A lone tyrosine, set beside a histidine in a helix, stood out among the glutamates and lysines of the site studied on phosphoribosyl-ATP pyrophosphatase from Bifidobacterium adolescentis. The binder was a nanobody of 120 residues, with three binding loops, CDR1 to CDR3. All structures and binding changes described here were computed predictions, not observations.

The target sequence was: MKTFESLFAELSEKAATKQAGSLTVDELAKGTHFIGKKIVEEAGETWIAAEYEGADRTAEEMSQLIYHLQVMMIDRGITLEDIYKNL

The starting nanobody was: QVQLVESGGGMVQPGGSLRLSCAASGFTLSRYDMSWVRRAPGKGPEWVSDISKSSLTIWYADSVKGRFTISRDNAKNTLYLQMNSLKPEDTALYYCARLIMTIAIESSHWGQGTQVTVSS

Residues were numbered sequentially along each chain, without an antibody numbering scheme. Each mutant was compared with the parent sequence, the best design at that point, and only improvements were carried forward.

The first mutant combined S52->K and S54->R in CDR2. The starting nanobody could not be placed reliably on the target, so neither serine had known partners. For predicted binding, the pair was harmful. The mutant's placement was also uncertain, leaving the loss unexplained.

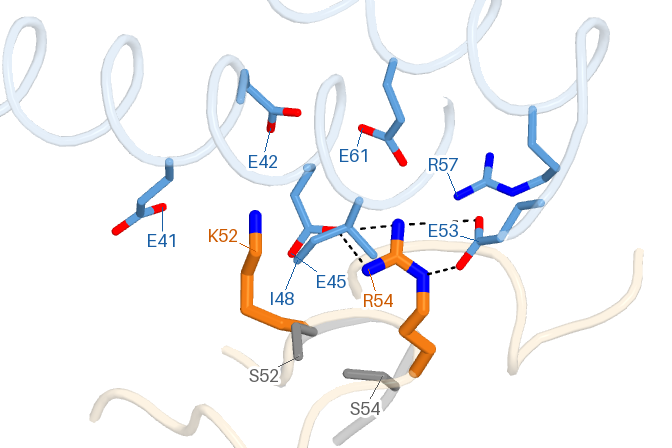
S52->K and S54->R near target E41, E42, E45 and E53, with the old binder laid onto the new pose, old side chains gray, new ones orange and target residues blue. Throughout, dashed lines are the polar contacts of just the one model drawn; the text counts only contacts that most of the models share.

Next came I100->T and T102->G, at CDR3 positions with no assignable contacts. Relative to the parent sequence, modelled affinity was neither appreciably raised nor lowered. The pose remained unresolved, and the pair was not kept.

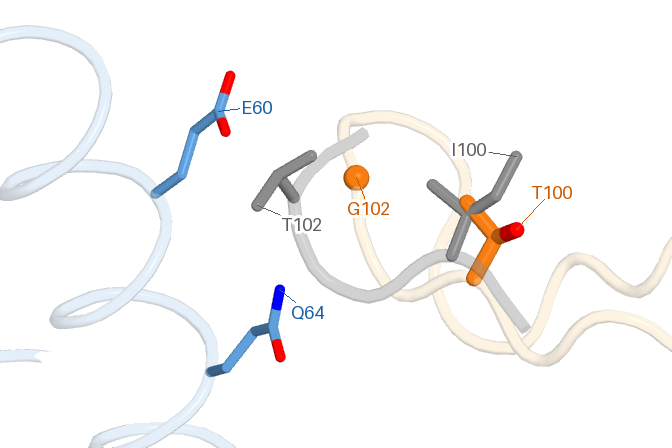
I100->T and T102->G, with target E60 and Q64.

The D50->E and S52->D mutant altered two CDR2 residues whose partners were likewise unknown. It was predicted to lose affinity, with no dependable structure to suggest why.

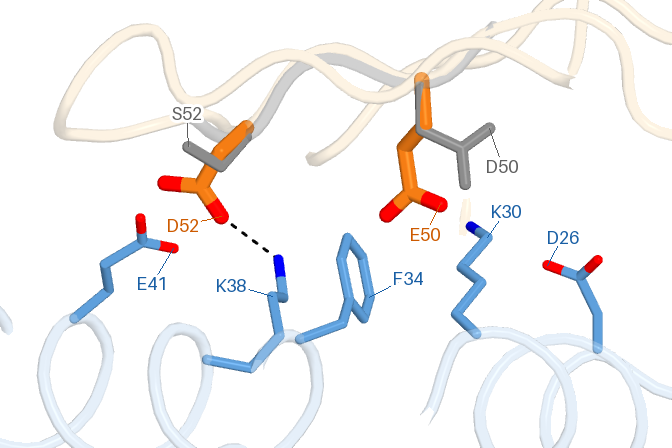
D50->E and S52->D, with target D26, K30, F34, K38 and E41.

S54->F in CDR2 was paired with E106->G in CDR3, again without known contacts for the original residues. In the computed comparison, this set underperformed the parent sequence. No binding mode emerged.

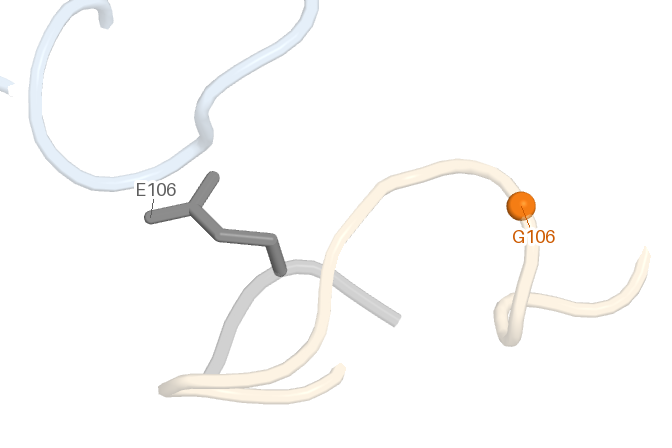
E106->G, with the old binder laid onto the new pose and no target residue near enough to draw.

Swapping in D33->L in CDR1 and K53->R in CDR2, where contacts were also undefined, left the nanobody a weaker predicted binder. Its position stayed uncertain, and neither replacement could be singled out.

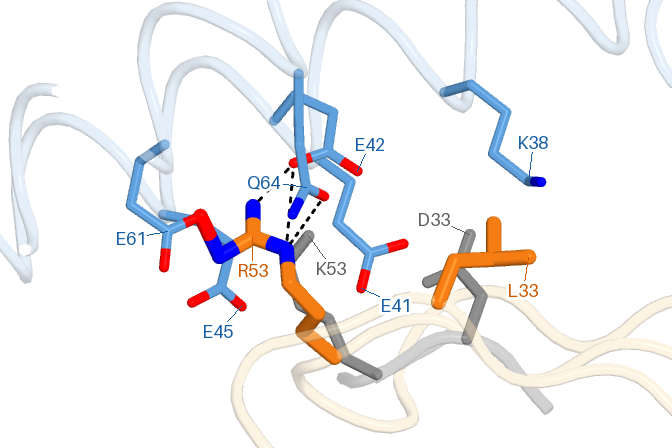
D33->L and K53->R, with target K38, E42, E61 and Q64.

I105->G removed a branched CDR3 side chain that had no established partner. For predicted binding, the replacement was beneficial, and it entered the parent sequence. The nanobody now took a credible pose, in which G105 only grazed target K2, L7, E10 and Y67. Since glycine offered so little contact, it probably helped by removing bulk or allowing a backbone turn that let its neighbours settle.

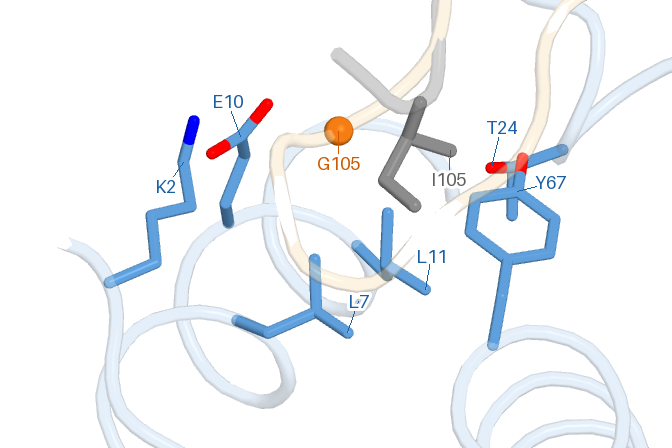
I105->G, with target K2, L7, E10 and Y67.

The next replacement was I103->M in CDR3. The isoleucine lay against target L7, S63 and I66, with its backbone hydrogen-bonded to S63. Modelled affinity rose, and methionine was retained. It preserved those contacts and also reached target T3, suggesting that a longer, flexible chain fitted this largely nonpolar patch better.

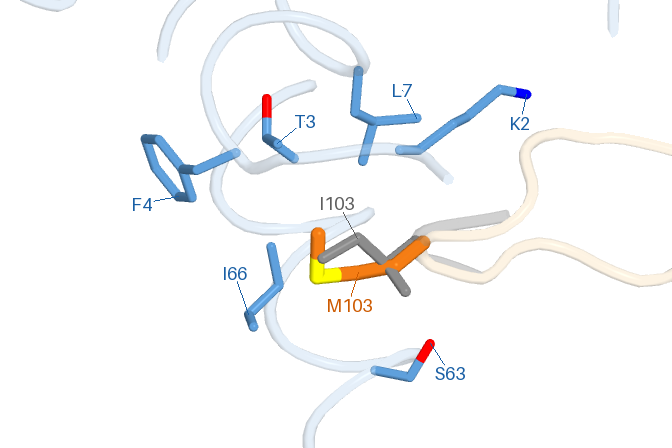
I103->M, with target T3, L7, S63 and I66.

M101->V shortened a CDR3 residue that rested on target L23, Y67 and H68. This mutant was expected to lose affinity. Valine no longer touched H68, and binder E106 lost its packing against Y67, so the position appeared to need reach.

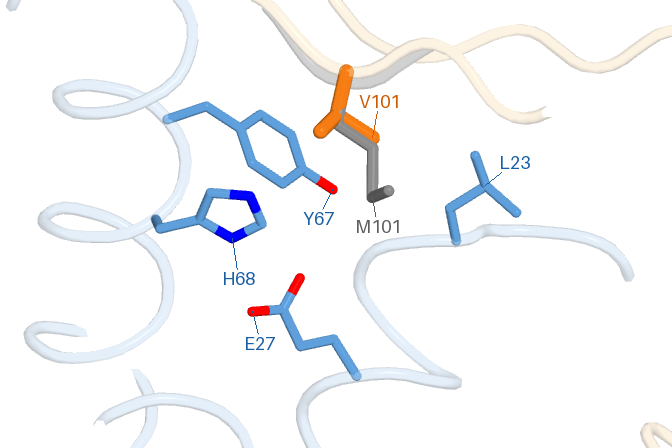
M101->V, with target L23, E27, Y67 and H68.

S54->R and T102->S were then combined. Binder S54 had hydrogen-bonded to target E41, while T102 merely brushed L7, S63, Q64 and Y67. The set outperformed the parent sequence in the prediction, and both replacements were carried forward. R54 lay against target E45 and formed a salt bridge with it, and S102 settled onto S63 and Q64. The charge pairing, the closer seating of a smaller residue, or both could have supplied the gain.

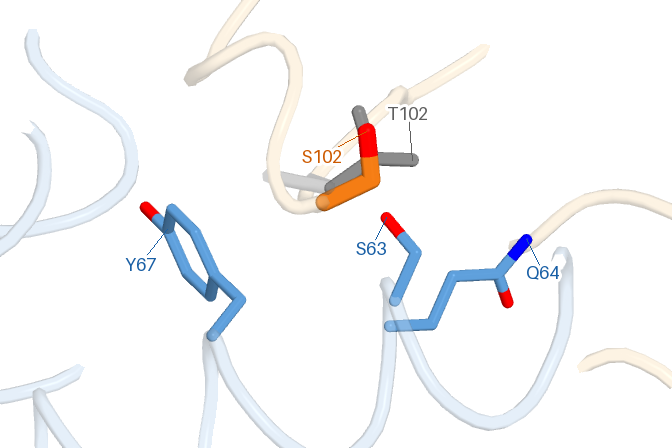
T102->S, with target S63, Q64 and Y67.

L99->Y replaced a CDR3 leucine in contact with target L23. The swap left the nanobody a far weaker predicted binder. Tyrosine still touched L23, and binder E106 even gained a hydrogen bond to target Y67, so the contacts did not explain the loss. The larger, more polar ring may have been hard to accommodate.

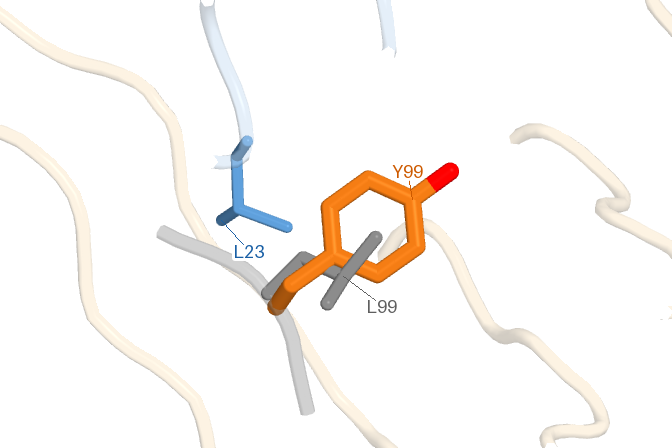
L99->Y, with target L23.

R31->K in CDR1 accompanied T57->N in CDR2. Binder R31 had leaned on target R57 despite their like charges, and T57 had touched F34 and K38 while hydrogen-bonding to E41. For modelled binding, the pair was harmful. K31 found no steady partner, N57 touched only K37, binder L56 left target E41, and binder D33 came near that like-charged glutamate. Lost packing in either loop could have been responsible.

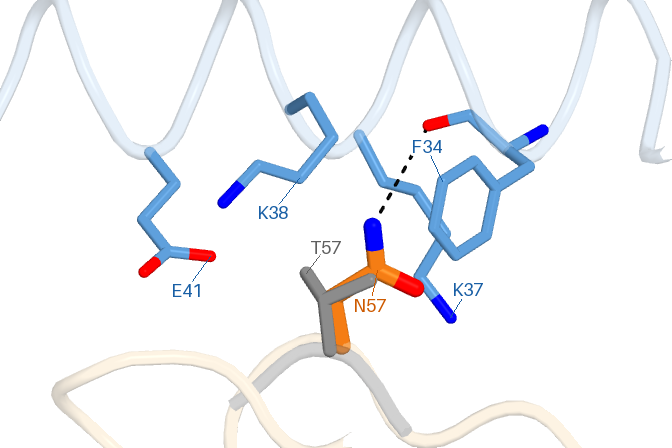
T57->N, with target F34, K37, K38 and E41.

M103->W enlarged the residue that sat against target T3, S63 and I66 and made two backbone hydrogen bonds to S63. Relative to the parent sequence, predicted affinity was lowered. Tryptophan added packing against target K2 and F4 and a hydrogen bond to the K2 backbone, but kept only one bond to S63. Its rigid ring perhaps shifted the loop enough to outweigh the extra contact.

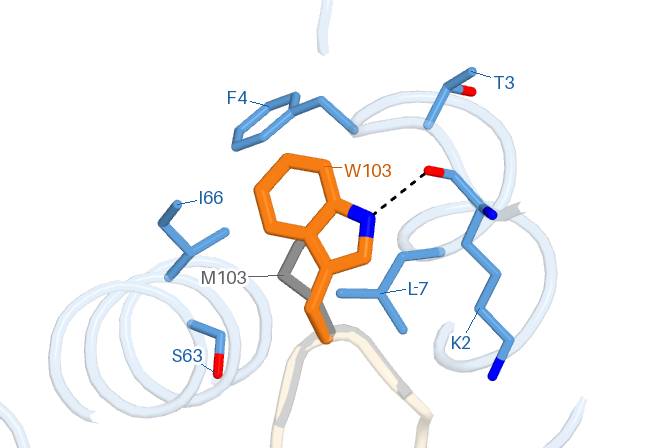
M103->W, with target K2, T3, F4, S63 and I66.

Another mutant joined M101->R to M103->I, replacing the methionines that touched target L23, Y67 and H68 and target T3, S63 and I66, respectively. It was computed to lose affinity. R101 kept the packing and formed a salt bridge with E27, but approached the positive K30 and K38. I103 traded T3 for L7 and lost a bond to S63, while binder E106 left target Y67 and paired with K14. Either repulsion or a poorer fit at 103 might have offset the new salt bridges.

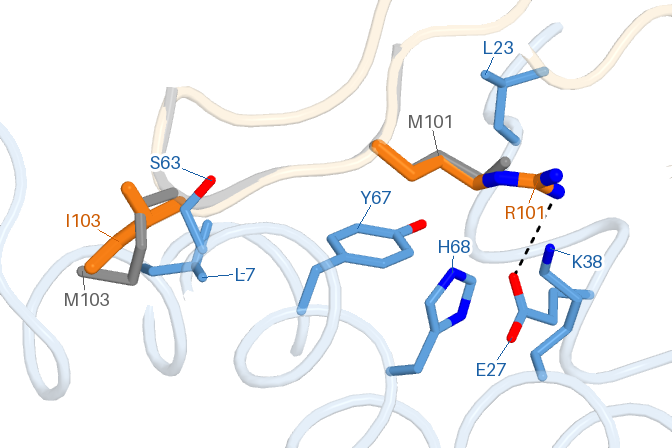
M101->R and M103->I, with target L7, L23, E27, K38, S63 and Y67.

S52->L removed a CDR2 serine that hydrogen-bonded to target E41. In the prediction, it fell far short of the parent sequence. Leucine touched F34, K38 and E41, but the bond vanished, binder T57 lost F34 and K38, and binder R31 lost its packing on target R57. New salt bridges to target E53 and K14 did not compensate. A bulky nonpolar group seemed both to sacrifice a polar contact and to displace its neighbours.

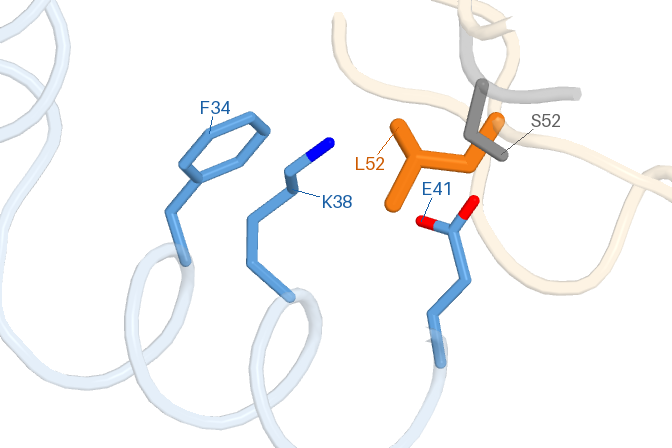
S52->L, with target F34, K38 and E41.

M103->I was then made alone, at the methionine adjoining target T3, S63 and I66. Restoring isoleucine left a weaker predicted binder. Both bonds to S63 survived this time, yet T3 was again exchanged for L7, supporting the inference that methionine's shape and reach mattered.

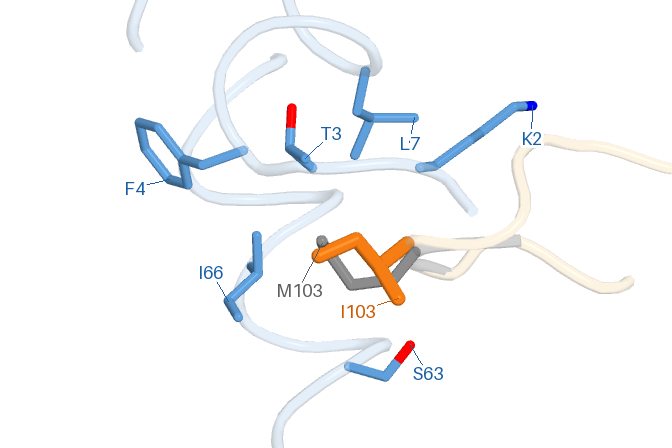
M103->I, with target T3, L7, S63 and I66.

S52->M again replaced the serine bonded to target E41. For computed binding, it was harmful. Methionine touched F34, K38 and E41 without the bond, and although binder K53 gained a backbone bond to E41, binder R31, L56 and T57 each lost a packing contact. Crowding was again the likely cause, perhaps eased by a chain more flexible than leucine.

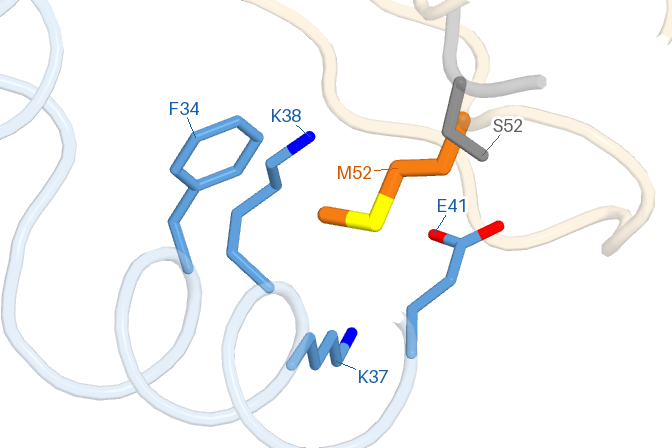
S52->M, with target F34, K37, K38 and E41.

M101->K and E106->D were made together in CDR3. M101 had rested on target L23, Y67 and H68, while E106 had touched K14, S22, L23 and Y67 and hydrogen-bonded along S22 to T24. Modelled affinity was raised, and both were kept. K101 preserved the packing and formed a salt bridge with E27, approaching K30 but, unlike arginine, not K38. D106 held the hydrogen bonds and added a salt bridge with K14. These pairings apparently outweighed a lost bond from binder W47 to target D26 and the approach of binder D50 and D106 to the acidic D26 and E10, though neither replacement was tested alone.

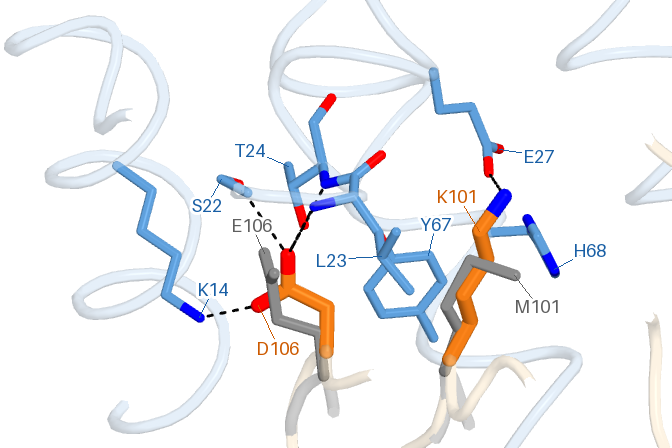
M101->K and E106->D, with target K14, S22, L23, T24, E27 and Y67.

R31->D reversed the charge of the CDR1 arginine lying against target R57. The mutant was predicted to lose much of its affinity and could no longer be placed reliably. Charge alone would have favored aspartate, so arginine's length and flat end group, which can stack on another arginine, may have mattered more. No contacts were available to confirm this.

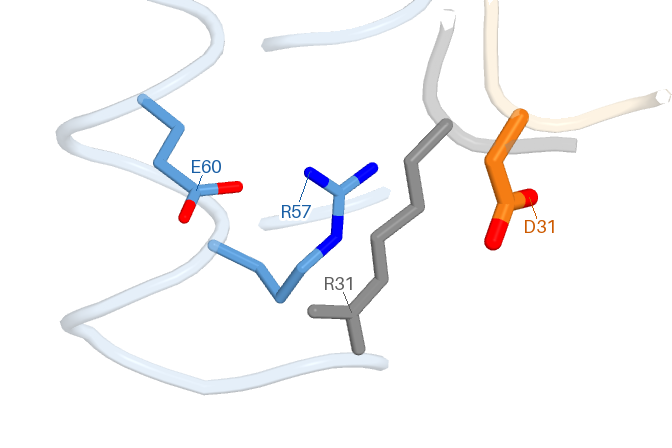
R31->D, with target R57 and E60.

The best design therefore carried S54->R, M101->K, T102->S, I103->M, I105->G and E106->D. It was predicted to bind far better than the starting nanobody, through a confidently modelled interface.

Its sequence was: QVQLVESGGGMVQPGGSLRLSCAASGFTLSRYDMSWVRRAPGKGPEWVSDISKRSLTIWYADSVKGRFTISRDNAKNTLYLQMNSLKPEDTALYYCARLIKSMAGDSSHWGQGTQVTVSS

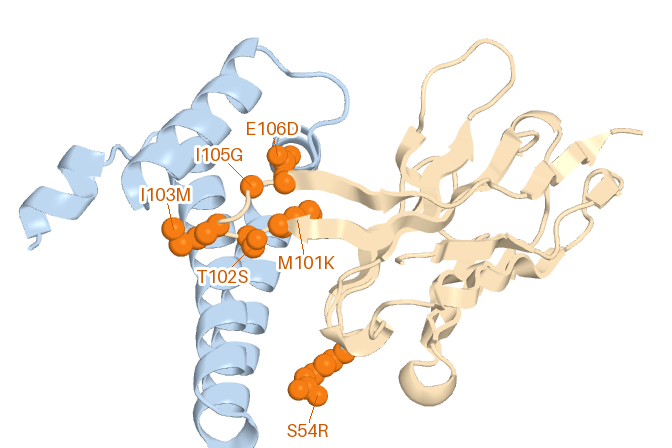
The whole final complex, with the target pale blue, the binder pale orange and side chains that differ from the start as orange spheres.

Overall, the predictions favored a CDR3 fitted closely around target L23, S63 and Y67. This meant leucine at binder position 99, a long unbranched residue at 101 reaching target H68, methionine at 103 with its backbone bonded to S63, and glycine at 105. Lysine at 101, aspartate at 106 and, in CDR2, arginine at 54 complemented target E27, K14 and E45, although they, like serine at 102, were favored only within paired replacements.

Elsewhere, the modelled interface used small hydroxyl residues at binder 52 and 57 to bond with target E41, and arginine at 31 against target R57. Binder D33, D50 and K53 supplied salt bridges, while W47, L56 and W59 added packing. The predictions disfavored bulk at 52, large aromatic rings at 99 and 103, a short branched chain at 101 and an acid at 31. Added contacts tended to be favored only when the existing packing and hydrogen bonds largely survived.